# Shaping a minibinder against muconolactone Delta-isomerase

Target, muconolactone Delta-isomerase from Acinetobacter baylyi: MLFQVRMDVHLPVSMPTDQANQIKSVEKAYSQELQRQGKWRHIWRITGQYSNISIFDVESNEELHTILQGLPLYPYMKIEVMALNRHPSSVRDDDS

Starting binder, 66 residues: SRGRLSPEEEREVIEAIRNLVRYAMEEDKDRPSAARLARFGLRLIGSPAEREPNREARREFEAILQ

In silico complex, binder last:
Amino acid sequence: MLFQVRMDVHLPVSMPTDQANQIKSVEKAYSQELQRQGKWRHIWRITGQYSNISIFDVESNEELHTILQGLPLYPYMKIEVMALNRHPSSVRDDDS
Amino acid sequence: SRGRLSPEEEREVIEAIRNLVRYAMEEDKDRPSAARLARFGLRLIGSPAEREPNREARREFEAILQ
């Protein structure tokens, strides 16, 4: 099942730089493991913002929810989810 | 290959998780955040038989999840 997810990150201004760097490093490792598994299919920087647009390929909305709640940055995120279907005009295999 | 951590990078991430877990528990009093970090830390460490250098980290993460 495909989902588009927008994640907007707002770290507290008061967060120590070392802590911020550590949580970002852990976040990257978490995302890259899921990308390697094929569950986190795409991730793009939203230009000018500490935000991303991502495409997930998971078995259910429950699996997606568990993945998102497991994100190291979850407490600092505003998350928007949109379920996707293959469009009948699509010609690319990876649109499914 | 793609996104695979080197052994050195993996050790650095495990140590970062330990620091963040301690911070979440001690400063933020945020057990849910500590638990999500600990679960990921255990996933990276893997089987205890294969990862003896991470014994202290594994025990610390397991204690959070009890």
């Amino acid at each position: 099942m495909l989902f588009q997810v927008r994640m907007d990150v707002h770290l507290p201004v008061s967060m120590p730089t070392d802590q911020a760097n550590q949580i970002k490093s852990v976040e990257k490792a978490y995302s890259q493991e899921l990308q390697r598994q094929g569950k986190w299919r795409h991730i793009w920087r939203i230009t000018g913002q500490y935000s991303n647009i991502s495409i997930f390929d998971v078995e259910s909305n429950e699996e997606l929810h568990t993945i998102l709640q497991g994100l190291p940055l979850y407490p600092y995120m505003k998350i928007e989810v949109m379920a996707l279907n293959r469009h009948p005009s699509s010609v690319r295999d990876d649109d499914s | 290959s793609r996104g695979r951590l080197s052994p050195e990078e993996e050790r650095e991430v495990i140590e970062a998780i330990r620091n963040l877990v301690r911070y979440a528990m001690e400063e933020d009093k945020d057990r849910p955040s500590a638990a999500r970090l600990a679960r990921f830390g255990l996933r990276l460490i893997g089987s205890p038989a294969e990862r003896e250098p991470n014994r202290e980290a594994r025990r610390e993460f397991e204690a959070i999840l009890q």

The site combines one face of a target helix, from Gln19 to Arg36, with a nearby stretch from Gln69 to Pro75. Target Ile23, Val26, Ala29, Tyr30 and Pro72 form a largely nonpolar patch with polar edges. The binder lays its first helix along the target helix, while its second reaches target Tyr30, Gly70 and Pro72. All structures and outcomes here come from computation, not from experiment.

## Round 1: Arg2→Glu, Gly3→Glu, Ala63→Arg

In the binder's opening loop, Arg2 grazes target Arg36 and Gly3 grazes target Gln32. Ala63, in the third helix, makes no lasting contact.

The variant ranks lower than the starting design, which is kept. Glu2 hydrogen-bonds to the backbone of target Arg36, but packing shifts elsewhere: among other changes, binder Leu20 loses target Gln22 and binder Tyr23 loses target Gln19. Such losses may outweigh the gain at the edge.

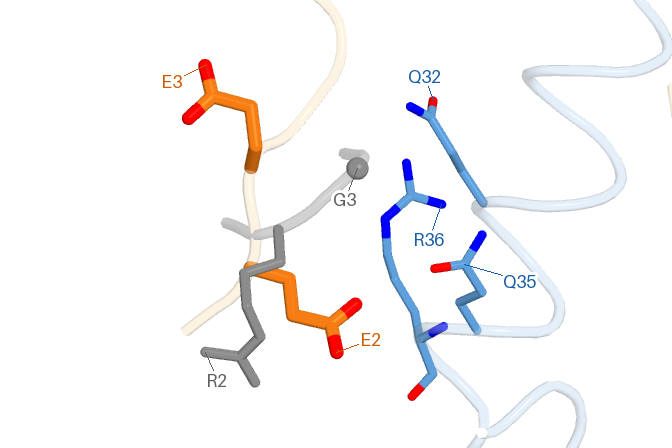
Arg2→Glu and Gly3→Glu, with old side chains in gray, new ones in orange, and target Gln32, Gln35 and Arg36 in blue. The close-ups each come from a single predicted structure, whose polar contacts are dashed; the text goes by what most predictions agree on, which may be fewer bonds.

## Round 2: Leu5→Ser, Leu20→Val, Arg43→Asn

Leu20, in the binder's first helix, rests against target Gln22, Ile23 and Val26. Leu5 lightly meets target Ala29 and Gln32, and Arg43 skims target Tyr30 and Glu33.

The modelled interface deteriorates, and the substitutions are dropped. Val20 retains target Gln22 and Ile23 but misses Val26, while Asn43 has no stable partner. Valine may be too short to cover the patch, although its effect is not isolated.

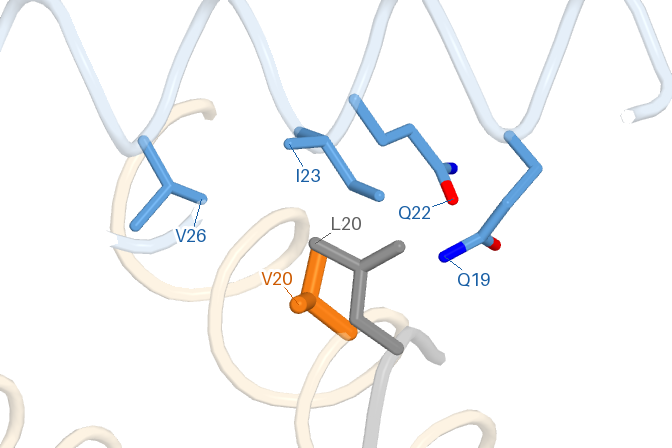
Leu20→Val beside target Gln19, Gln22, Ile23 and Val26.

## Round 3: Gly3→Glu, Val13→Ile, Phe40→Ile, Arg43→Ala

Binder Val13 and, from the second helix, Phe40 both cover target Val26 and Ala29, with Phe40 also reaching Tyr30. Binder Gly3 and Arg43 make only glancing contacts.

The ranking hardly moves, so the starting design stays. Ile40 now meets target Tyr30 and Pro72, Ile13 meets target Ser25 and Ala29, and the Glu3 backbone hydrogen-bonds to target Arg36. New contacts plausibly offset reduced coverage of target Val26.

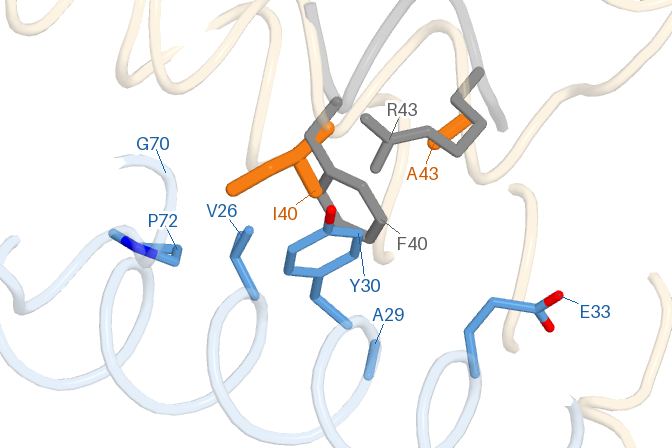
Phe40→Ile and Arg43→Ala with target Val26, Ala29, Tyr30, Glu33 and Pro72.

## Round 4: Arg4→Pro, Leu5→Pro

Both positions lie in the binder's opening loop, where Arg4 brushes target Arg36 and Leu5 brushes target Ala29 and Gln32.

This variant ranks slightly higher and becomes the best design so far. Each proline only grazes target Arg36, so contacts do not explain the gain. Proline restricts backbone motion and may steady the loop.

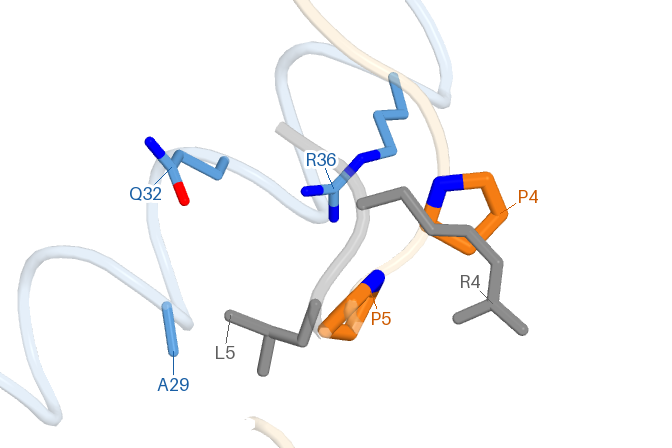
Arg4→Pro and Leu5→Pro near target Ala29, Gln32 and Arg36.

## Round 5: Arg2→Ile, Tyr23→Ile, Leu37→Met

Binder Tyr23 lies against target Gln19 and hydrogen-bonds to it. Leu37 sits on target Pro72, and Arg2 just reaches target Arg36.

By the model, binding is about as likely as before, and nothing is carried forward. Ile23 still touches target Gln19 but cannot supply the hydrogen bond, and Met37 makes no persistent contact. Compensation may come from Ile2 meeting target Gln35 and binder Asn19 hydrogen-bonding to target Gln22.

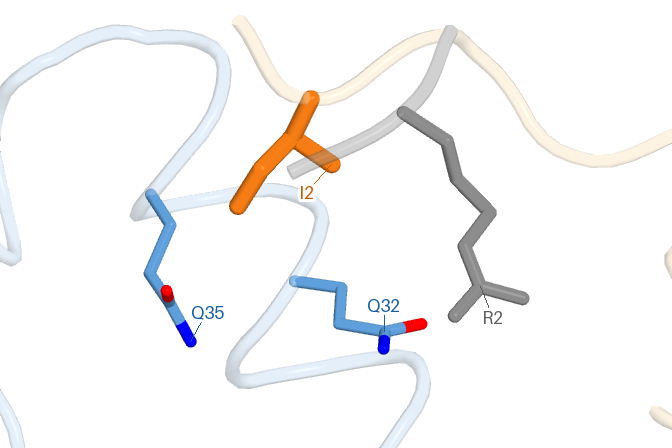
Arg2→Ile with target Gln32 and Gln35.

## Round 6: Pro5→Leu, Asn19→Ser

Binder Pro5 grazes target Arg36, while Asn19, in the first helix, has a faint contact with target Gln22.

The modelled interface deteriorates sharply, and both substitutions are discarded. Leu5 remains peripheral. Ser19 hydrogen-bonds to target Gln22, but binder Ala16 loses that same partner, binder Tyr23 loses its bond to target Gln19, and binder Arg36 leaves target Tyr74. The new bond seems insufficient to offset a poorer overall fit.

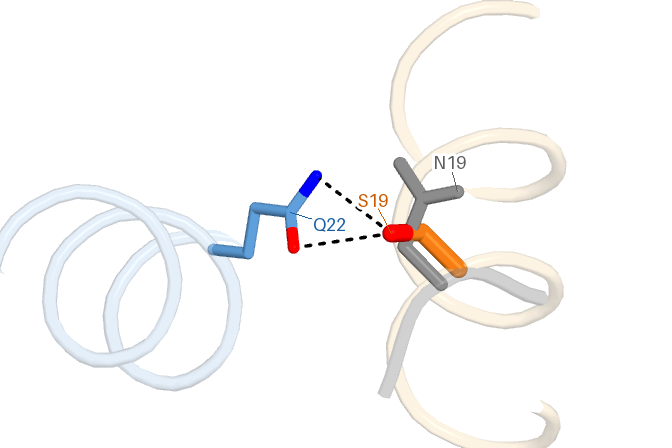
Asn19→Ser beside target Gln22.

## Round 7: Gly3→Trp, Pro4→Asn, Leu20→Gln, Phe40→Leu

Binder Leu20 contacts target Gln19, Gln22, Ile23 and Val26, and Phe40 covers target Val26, Ala29 and Tyr30. The Gly3 backbone hydrogen-bonds to target Arg36, which Pro4 brushes.

The result is far less likely to bind, by the model, and is set aside. Its placement is too uncertain for contacts to be read. A polar amide at position 20 and a smaller residue at 40 may undermine the nonpolar centre, though the loop substitutions could contribute.

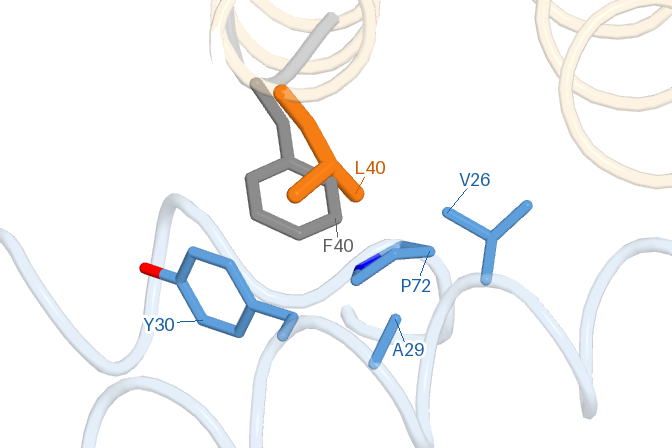
Phe40→Leu with target Val26, Ala29, Tyr30 and Pro72.

## Round 8: Arg2→Glu, Asn19→Glu, Tyr23→Arg, Glu26→Ser

Of these binder residues, Tyr23 is the most engaged, hydrogen-bonding to target Gln19. Arg2 and Asn19 skim target Arg36 and Gln22 respectively, and Glu26 has no regular partner.

The variant ranks far lower and is not kept. Arg23 forms a salt bridge with target Asp18, and Glu19 hydrogen-bonds to target Gln22. However, binder Ala16 loses target Gln22, and binder Arg36 loses target Tyr74 and Pro75. Exposed polar pairs compete with water and may repay little of the lost packing.

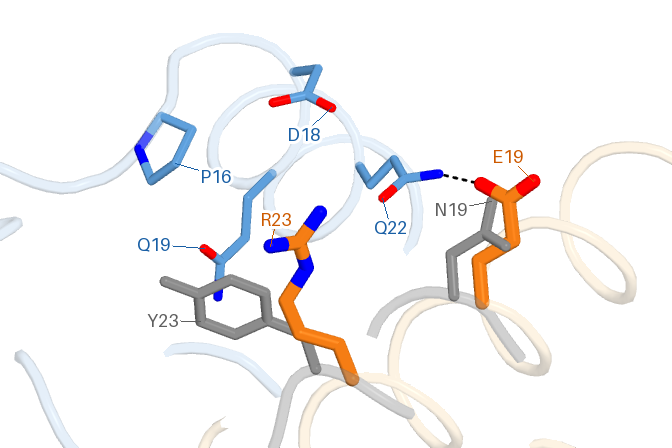
Tyr23→Arg and Asn19→Glu with target Pro16, Asp18, Gln19 and Gln22.

## Round 9: Ala16→Thr, Leu20→Tyr, Arg36→His, Phe40→Ile

Binder Ala16 touches target Gln22, while Leu20 and Phe40 cover the nonpolar patch. Binder Arg36 hydrogen-bonds to the backbone of target Gln69 and lies along Gly70, Tyr74 and Pro75.

Binding becomes far less likely, by the model, so the best design so far stands. No reliable arrangement emerges. Tyrosine may crowd position 20, and histidine lacks arginine's reach. Ile40 is tolerated in round 3, which casts more suspicion on its companions here.

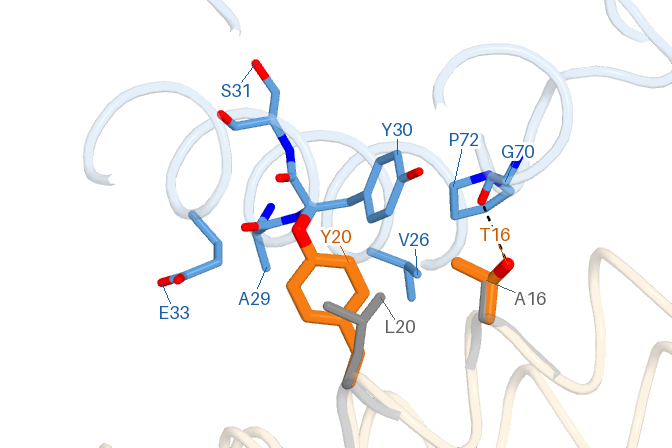
Leu20→Tyr and Ala16→Thr, with the old binder laid onto the new pose, near target Val26, Ala29, Tyr30 and Pro72.

## Round 10: Arg2→Asp, Leu20→Trp, Phe40→Arg

Binder Leu20 and Phe40 share target Val26, and Arg2 makes marginal contact with target Arg36.

This combination ranks far lower and is dropped. The model cannot place the binder with confidence. Tryptophan's bulk and arginine's charge are both plausible mismatches for the nonpolar patch, but their effects cannot be separated.

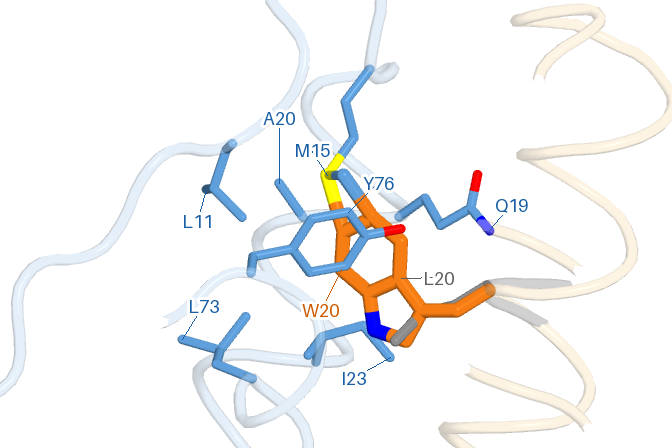
Leu20→Trp, with the old binder laid onto the new pose, near target Leu11, Met15, Ile23, Leu73 and Tyr76.

## Round 11: Arg2→Pro, Val13→Ile, Glu26→Thr

In the best design so far, Val13 rests on target Ala29, Arg2 grazes target Arg36, and Glu26 makes no lasting contact.

The modelled interface improves, and all three substitutions are carried forward. The new residues have the same contacts as the old, leaving the cause unclear. Ile13 may fit more snugly against target Ala29, or Pro2 may further stiffen the loop.

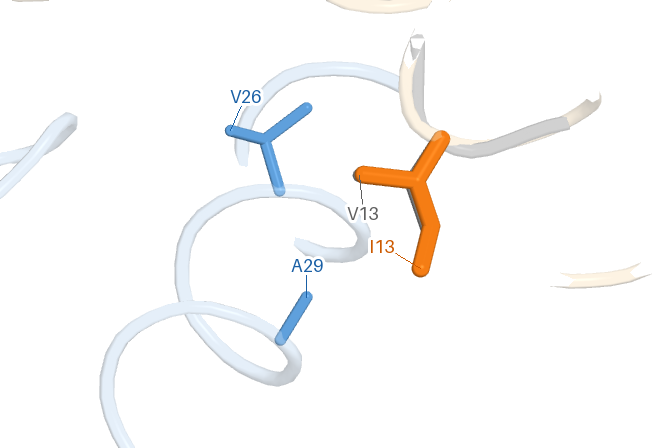
Val13→Ile beside target Val26 and Ala29.

## Round 12: Glu10→Lys, Ala16→Gln, Pro48→Asp, Ala63→Glu

Among these binder residues, only Ala16 consistently touches the target, at Gln22.

Ranking slightly higher, the variant becomes the best design so far. Gln16 keeps the contact with target Gln22 and adds a hydrogen bond to Ser25, while the other new residues remain unengaged. Adding a bond without sacrificing packing is a likely benefit, though the other substitutions may share the credit.

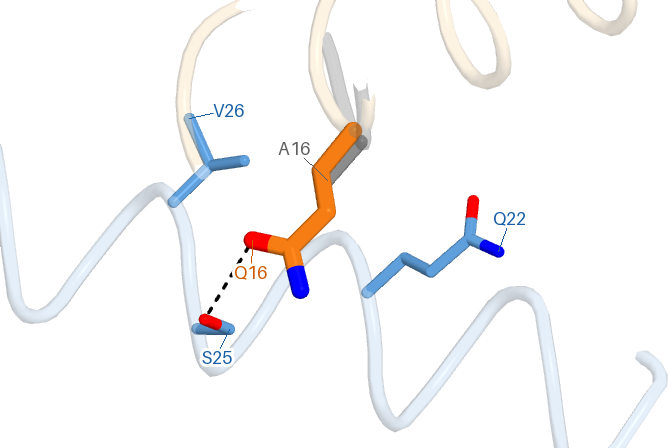
Ala16→Gln with target Gln22, Ser25 and Val26.

## Round 13: Ala49→Leu, Glu50→Ser

Ala49 and Glu50 sit in a binder loop without sustained target contact.

The modelled interface is essentially unchanged, and the pair is not adopted. Neither Leu49 nor Ser50 engages the target, which probably accounts for the indifference.

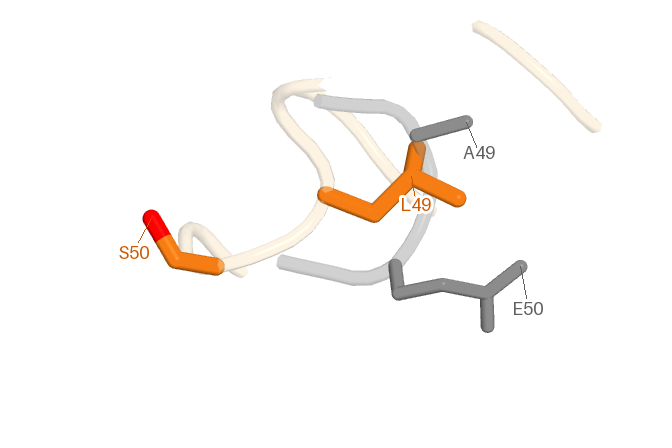
Ala49→Leu and Glu50→Ser, with no target residue close enough to be drawn.

## Round 14: Gln16→His, Arg36→Phe, Leu37→Val

Binder Arg36 bonds to the backbone of target Gln69 and stretches across Gly70, Leu71, Tyr74 and Pro75. Leu37 covers target Pro72, and Gln16 engages target Gln22 and Ser25.

The modelled interface deteriorates greatly, and the substitutions are rejected. His16 preserves glutamine's contacts. Phe36, however, meets only target Gln69 and Gly70, without the hydrogen bond, and Val37 loses target Pro72. The second helix's reduced contact with this target loop is the likeliest cause.

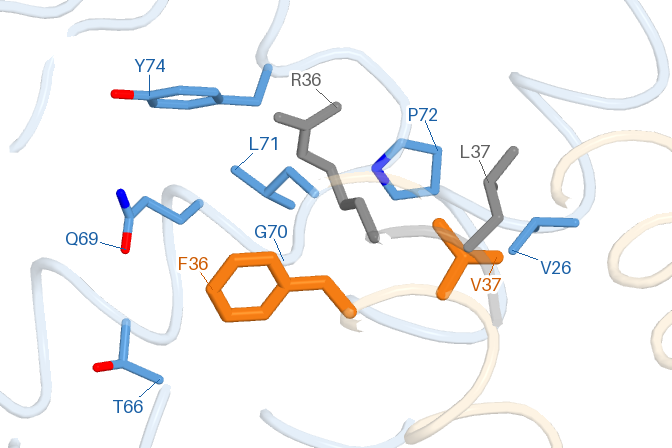
Arg36→Phe and Leu37→Val with target Val26, Gln69, Gly70, Leu71, Pro72 and Tyr74.

## The resulting design

The best design overall comes from round 12: SPGPPSPEEKREIIEQIRNLVRYAMTEDKDRPSAARLARFGLRLIGSDAEREPNREARREFEEILQ

It combines the substitutions of rounds 4, 11 and 12, ranks far higher than the start, and has a confidently predicted interface.

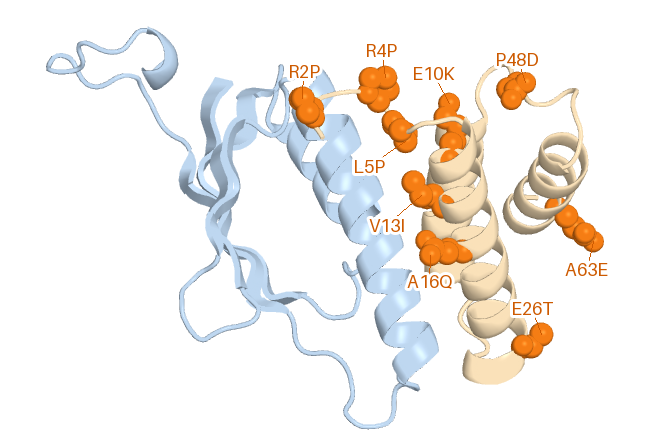
The final complex, with the target in pale blue, the binder in pale orange, and side chains that differ from the start as orange spheres.

## What this target wants from a binder

The predictions favor a nonpolar centre, with binder Ile13, Ile17, Leu20 and Phe40 covering target Ile23, Val26, Ala29 and Tyr30. Leucine appears best suited to position 20: variants with smaller, polar or aromatic replacements all rank lower, though each carries other substitutions. Position 40 accepts isoleucine in one setting.

Against the target loop, the predictions favor binder Arg36, whose long side chain both packs and bonds to the backbone of target Gln69, with Leu37 on target Pro72. At the polar edge, they favor residues that combine packing with hydrogen bonding, such as binder Gln16 and Tyr23, although Tyr23 is not indispensable. A proline-rich opening loop may also help.

They argue against charge or excess bulk at the centre, against shorter side chains at binder position 36, and against trading established packing for exposed polar bonds.